# Substitutions in a minibinder against a bacterial AIG2 family protein

Our target is a bacterial AIG2 family protein: MLHWYFAYGSNLDTGRLEDRVGRRNIEWRLARLDGYRLSFDKPANDGSGYAMVVPEKGHTVHGVLYTLQDHELEKLDKHEGAHKRQYVRRTITVTTHEGDSISAECYFAVSPSSGLRPRRVYLDLIINGAKGHNLSPAYIEWLQSLTAVDD

We start from this minibinder: MRVYYFRDSDDMLAESRKIAADGSEESQREVIEIIRSFLSTRGRSTAQFERYLARGGSVEDYLDIMLAV

Predicted starting complex, target first:
Amino acid sequence: MLHWYFAYGSNLDTGRLEDRVGRRNIEWRLARLDGYRLSFDKPANDGSGYAMVVPEKGHTVHGVLYTLQDHELEKLDKHEGAHKRQYVRRTITVTTHEGDSISAECYFAVSPSSGLRPRRVYLDLIINGAKGHNLSPAYIEWLQSLTAVDD
Amino acid sequence: MRVYYFRDSDDMLAESRKIAADGSEESQREVIEIIRSFLSTRGRSTAQFERYLARGGSVEDYLDIMLAV
Repeated sequence: MLHWYFAYGSNLDTGRLEDRVGRRNIEWRLARLDGYRLSFDKPANDGSGYAMVVPEKGHTVHGVLYTLQDHELEKLDKHEGAHKRQYVRRTITVTTHEGDSISAECYFAVSPSSGLRPRRVYLDLIINGAKGHNLSPAYIEWLQSLTAVDD
Repeated sequence: MRVYYFRDSDDMLAESRKIAADGSEESQREVIEIIRSFLSTRGRSTAQFERYLARGGSVEDYLDIMLAV
């Protein structure tokens, strides 16, 4: 069975997603999650922050929809089950660039903290993925304005 | 120079964690070579990983980054 997966974090880098699931040429589309804001408040073991989405009226998270098979989603979930269950996966509605509403799987942080910042290598995965998929120029500019903890 | 072949990131990460378990500098150097080989054999640049190491980043933390959302 195929599912849509909405990526907003490091899996915006298509090569990284393909390496994680073990398949090439995965179909993708541009999409946005309205009513949410991107933050970096999911704690990493080194005290930095990983990406998460926070309900926030008037804000939008831009990203990519990928078509994934059940076992490919299970590979992404495997990290969650093996490593303290730091994200949960939920079905949400996103809007494609063309204006269509699509039900998609999306990861949500369980126990966020405040005031965290990403590592440069991690944030650059997101920025480079956003550029590679030609996400909104204003969104890319905003991502580029963020500072990393190891700058 | 050794070249390592892995089907996907999960296989590479599982092997890397096994090798790194003894905590030695030699095992950390081997995991660095595994990550370099994994990126190179997939046609991906190692530049970001090399900068991460140069800034004092640990190999164990990088393995976690490779699994991040």

Every structure and every effect I describe is a computed prediction, and nothing here has been measured.

## D61K

Here's my read on D61K: probably no real difference in predicted affinity. The binder's Asp61, in helix 4, rests against the target's Asp46, putting negative charges side by side. Lysine keeps the packing and removes that repulsion, but it forms no salt bridge and ends up near the target's Arg119. We seem to trade one like-charge problem for another, so the starting sequence remains our working design.

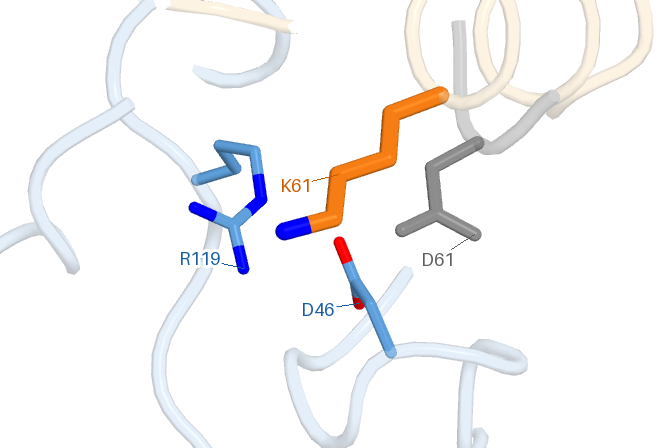
D61K beside the target's Asp46 and Arg119, with the old side chain in gray, the new one in orange and target residues in blue. In every panel, a dashed line is a polar contact in that particular model; a bond that most other predictions lack is treated as absent in the text.

## D8Y

Against the working design, the D8Y variant loses heavily on predicted affinity. Asp8, in a binder loop, forms a salt bridge with the target's Lys75. Tyrosine lies against that lysine and the target's Val21 and Gly22, but it has no charge to offer. Although other contacts shift too, I infer that the added packing is poor compensation for the charge pair.

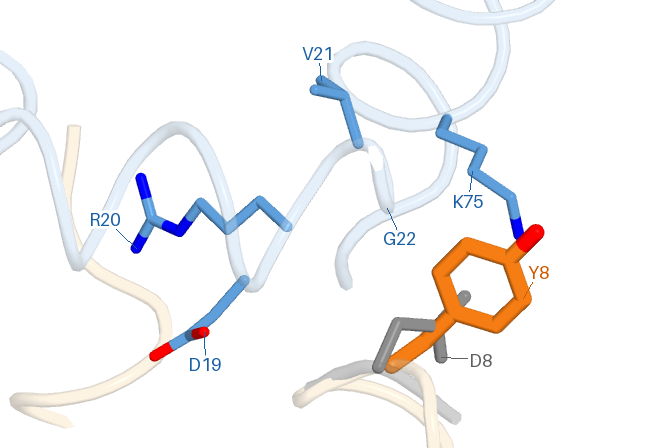
D8Y with the target's Asp19, Arg20, Val21, Gly22 and Lys75.

## V69P

With V69P, predicted binding to the target drops. Val69, the binder's last residue, sits among the target's Tyr8, Tyr87 and Tyr107 and makes a backbone-to-backbone hydrogen bond with its Ser10. Proline still hydrogen bonds to that serine, but the backbone pairing goes, as does packing with the target's Tyr8 and Tyr107. Proline has no amide hydrogen, which could explain this, though distant contacts from the binder's Asp8 and Ser9 also disappear.

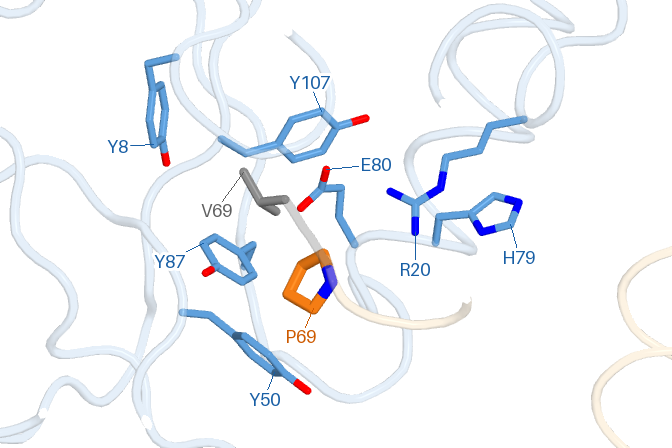
V69P among the target's Tyr8, Tyr50, Glu80, Tyr87 and Tyr107.

## D64L

My read on D64L is probably a large loss in modelled affinity. The binder's Asp64, in helix 4, hydrogen bonds to the target's Asn45. Leucine can only lean against that asparagine, while its backbone picks up a hydrogen bond to the target's His83. This polar patch appears to suit a side chain that can accept hydrogen bonds.

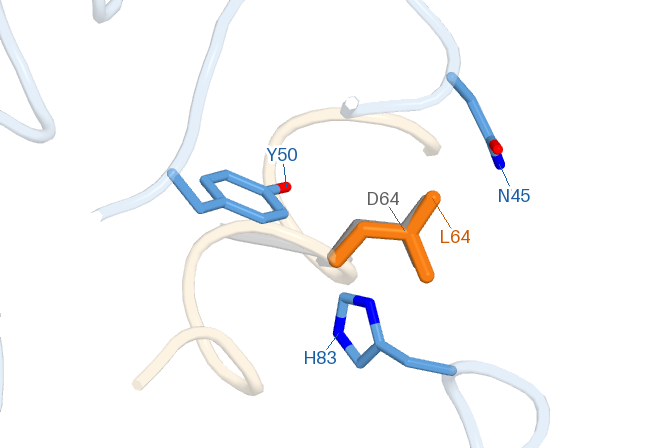
D64L near the target's Asn45, Tyr50 and His83.

## F38S+R44V+A68G

The F38S+R44V+A68G variant falls far behind the working design on predicted affinity. Beforehand, the binder's Phe38 rests on the target's Asp19, its Arg44 forms salt bridges with the target's Asp13 and Asp19, and its Ala68 fits against the target's Tyr50 and Tyr122. The variant cannot be placed reliably on the target, so I have no new contacts to describe. A ring, a charge and a methyl group go at once, and we can't divide the blame.

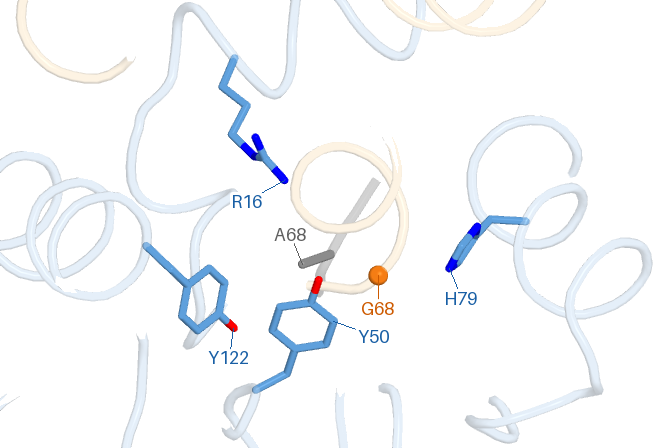
A68G, with the variant overlaid on the earlier design's pose, near the target's Arg16, Tyr50, His79 and Tyr122.

## F38L

Given F38L, computed binding drops sharply. The ring of the binder's Phe38 reaches from helix 2 to the target's Asp19, whereas leucine makes no lasting contact. The binder's Ser9 and Arg44 also stop packing against the target's Arg20 and Arg16, respectively. That suggests the phenylalanine supports a wider patch than the one it touches.

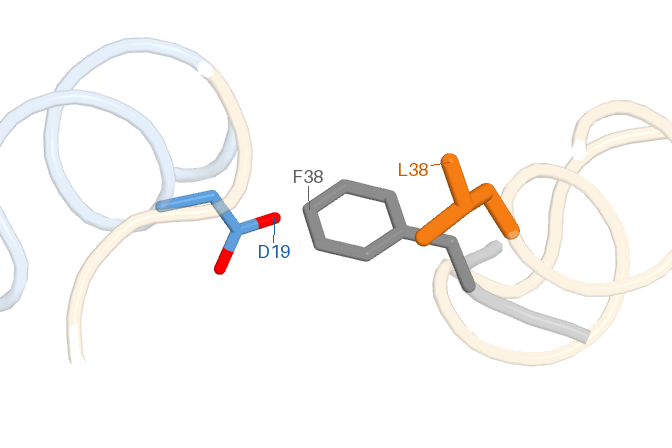
F38L facing the target's Asp19.

## Q48L

Here's my read on Q48L: probably a gain in predicted affinity. The binder's Gln48, in helix 3, only grazes the target helix carrying Val121, Asp124, Leu125 and Asn128. Leucine settles against Asp124 and Leu125 on that helix. A nonpolar side chain plausibly covers the target's leucine better than an amide does, enough to outweigh some packing lost by the binder's Asp61 and Ile65. We carry Q48L into the working design.

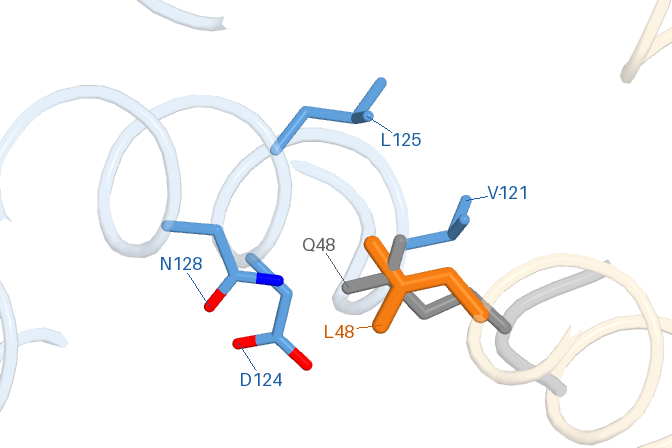
Q48L beside the target's Val121, Asp124, Leu125 and Asn128.

## E33D

Against the updated working design, the E33D variant ties on predicted affinity. At this position in the binder's helix 2, neither glutamate nor aspartate holds a contact with the target. Shortening the side chain while keeping its charge apparently matters little here, and we stay with Glu33.

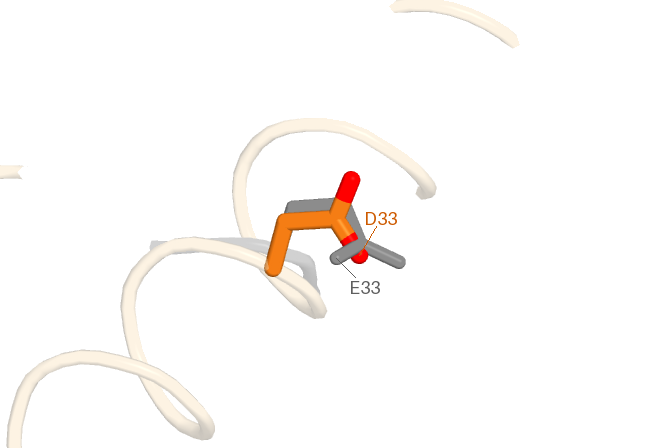
E33D, with no target residue close enough to draw.

## L48H

With L48H, modelled binding falls steeply. Histidine keeps the binder's packing against the target's Asp124 and even hydrogen bonds to it, but gives up the target's Leu125. Since leucine beats both glutamine and histidine, the nonpolar contact looks like the valuable one. Notice that gaining a hydrogen bond need not help, perhaps because its partners must first shed water.

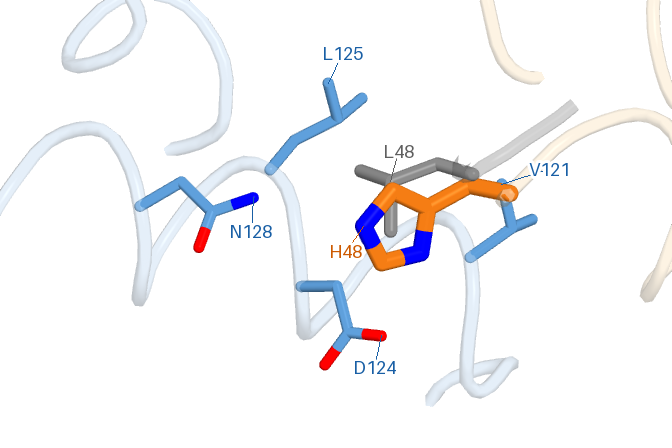
L48H with the target's Val121, Asp124, Leu125 and Asn128.

## Y52R

I read Y52R as a probable large loss in computed affinity. The binder's Tyr52, in helix 3, lies against the target's Val121. With arginine, no dependable bound arrangement emerges, so any explanation is tentative. A flexible, charged side chain is probably a poor partner for valine, especially with the target's Arg119 nearby.

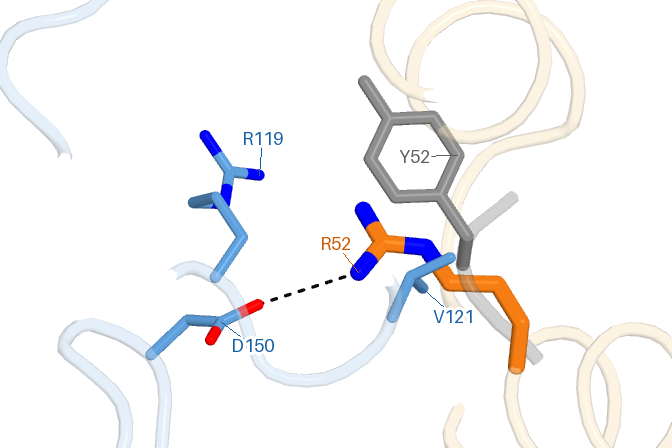
Y52R near the target's Arg119, Val121 and Asp150.

## R55E

The R55E variant draws level with the working design on predicted affinity. The binder's Arg55, in helix 3, sits near the target's Arg120, so you might expect reversing the charge to help. The repulsion does go, but glutamate finds no stable partner. Relieving it seems to be worth little, and we keep Arg55.

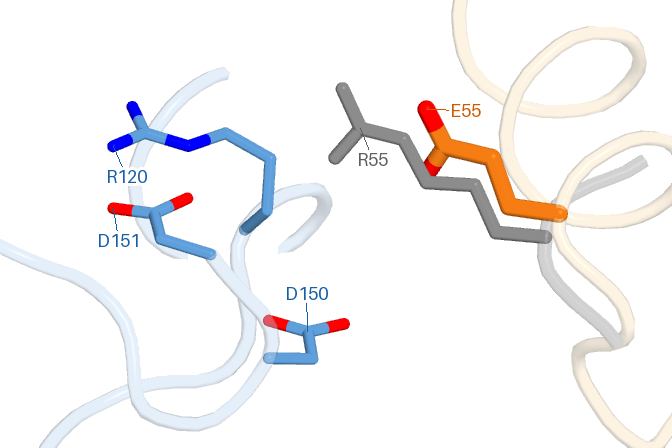
R55E with the target's Arg120, Asp150 and Asp151.

## A68N

Predicted binding, given A68N, drops. In the binder's tail, Ala68 hydrogen bonds through its backbone to the target's Ser10, Arg16 and Arg20, and tucks against the target's Tyr50 and Tyr122. Asparagine preserves those bonds but loses the Tyr122 packing, and the binder's Ile65 loses its backbone bond to the target's Arg16. I suspect the larger, polar side chain fits awkwardly where a methyl group sits comfortably.

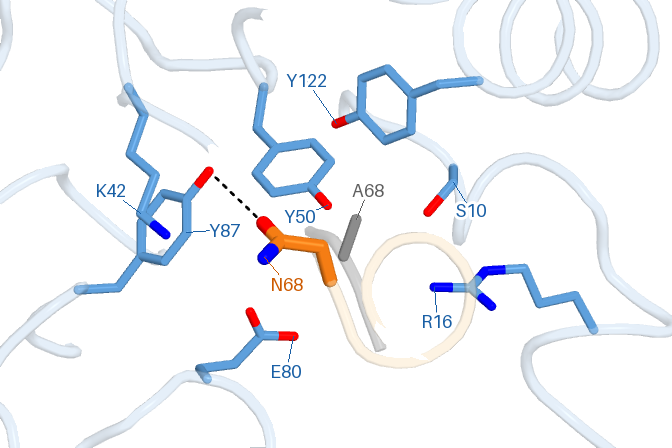
A68N among the target's Ser10, Arg16, Tyr50 and Tyr122.

## R42L

My read on R42L is probably a large loss in predicted affinity. The binder's Arg42, in helix 2, forms a salt bridge with the target's Asp19. Leucine still touches that aspartate but cannot pair with its charge, and the binder's Arg44 loses its packing against the target's Arg16. As with D8Y, simple contact seems unable to replace a salt bridge.

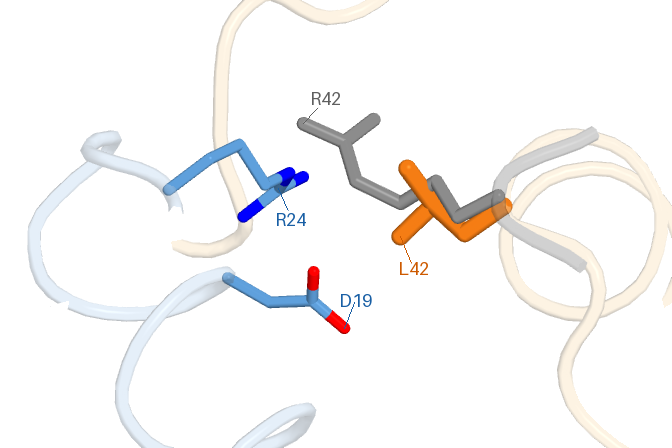
R42L beside the target's Asp19 and Arg24.

## Y62M

Against the working design, the Y62M variant loses on modelled affinity. The binder's Tyr62, in helix 4, only brushes the target's Val121, and methionine holds no contact at all. So small a change doesn't really explain the result. The ring may help brace the binder's own fold, but that is a guess.

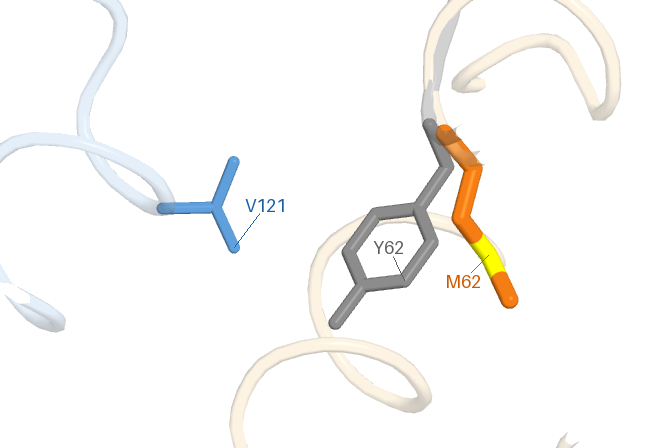
Y62M near the target's Val121.

## F38M

With F38M, predicted binding goes down. Methionine just skims the target's Asp19, where phenylalanine packs against it, and the binder's Ile65 loses contact with the target's Val121. The penalty is milder than for leucine, which had no lasting contact. That fits a preference for reach and a broad face at this position, although leucine was tried before we adopted Q48L.

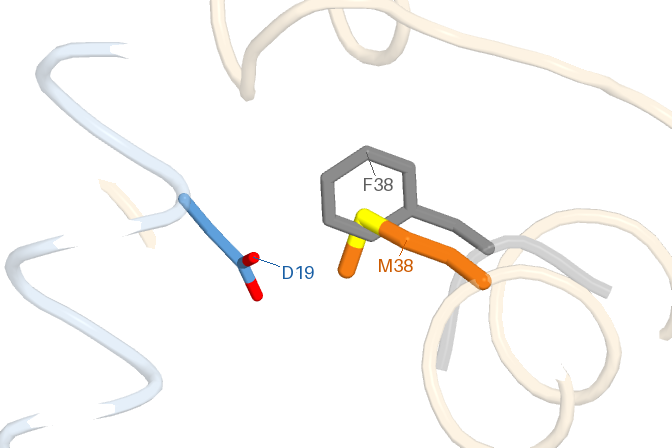
F38M facing the target's Asp19.

## D11E+D61Q+V69I

Here's my read on D11E+D61Q+V69I: probably a gain in computed affinity. Position 11, in the binder's helix 1, has no lasting target contact before or after. At position 61, neutral glutamine removes the repulsion with the target's Asp46 and hydrogen bonds to it and to the target's Tyr50, which lysine did not do.

In the binder's tail, Ile69 keeps valine's backbone bonds and its packing against the target's Glu80 and Tyr87, while exchanging the target's Tyr8 for Tyr107. Elsewhere, the binder's Asp64 loses its bond to the target's Asn45, and its Ile65 leaves the target's Val121. Glutamine offers the most appealing chemical story, but no variant isolates its contribution. All three substitutions join the working design.

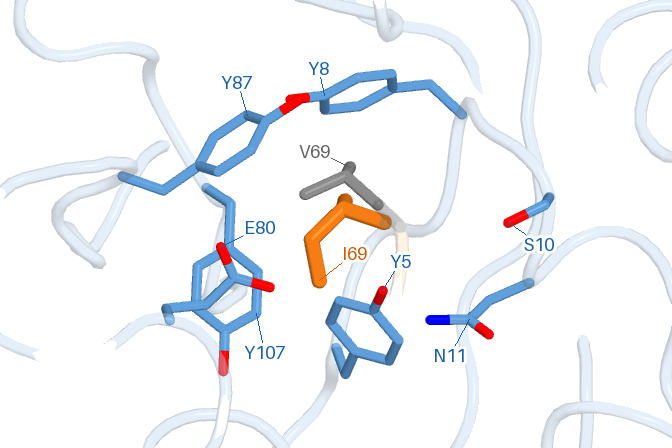
V69I among the target's Tyr8, Ser10, Glu80, Tyr87 and Tyr107.

## I34V+Y52F+I69P

Against that working design, the I34V+Y52F+I69P variant loses on predicted affinity. Position 34, in the binder's helix 2, holds no target contact either way, and the binder's Phe52 meets the target's Val121 as tyrosine did. Proline again gives up the backbone pairing with the target's Ser10 and the packing with its Tyr107, while the binder's Gln61 lets go of the target's Asp46. V69P makes proline my main suspect, but the other substitutions may contribute. We keep none of them.

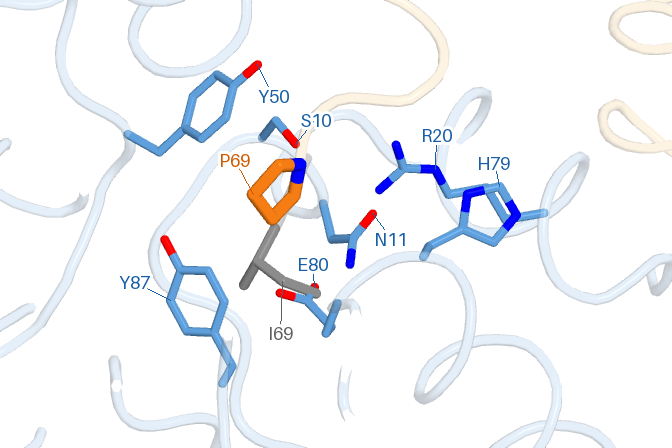
I69P with the target's Ser10, Tyr50, Glu80 and Tyr87.

## D11E+Q48L+D61Q+V69I

The best design overall carries D11E+Q48L+D61Q+V69I. It is predicted to bind far better than our starting point, and its interface is modelled with confidence.

Here is its sequence: MRVYYFRDSDEMLAESRKIAADGSEESQREVIEIIRSFLSTRGRSTALFERYLARGGSVEQYLDIMLAI

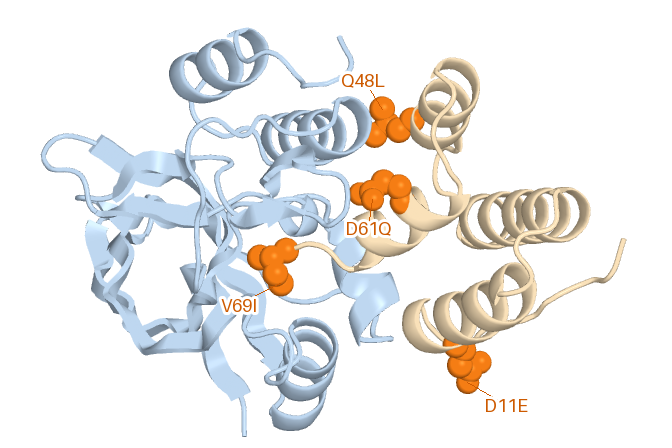
The whole final complex, with the target in pale blue, the binder in pale orange and the side chains of D11E+Q48L+D61Q+V69I as orange spheres.

So what does this target want from a binder? The predictions favor an end segment, binder residues 65 to 69, whose backbone hydrogen bonds to the target's Ser10, Arg16, Arg20 and Tyr122. Small alanine suits position 68, and branched, nonpolar isoleucine or valine suits position 69 among the target's tyrosines.

They also favor matched charges: aspartate at binder position 8 for the target's Lys75, and arginine at 42 for its Asp19. The binder's Arg44 pairs with the target's Asp13 and Asp19, though it is never changed alone. For packing, they prefer phenylalanine at binder position 38, leucine at 48 against the target's Leu125, and aromatic rings at 52 and 62 near its Val121. Near the target's Asp46 and Tyr50, hydrogen-bonding side chains appear to fit, with aspartate at binder position 64 and probably glutamine at 61.

The predictions argue against trading salt bridges for packing, replacing those rings with nonaromatic side chains, putting polar residues at binder positions 48 or 68, and ending the chain in proline. Reversing the charge at binder position 55 or 61 brings no predicted benefit, probably because the new charge finds no salt bridge of its own.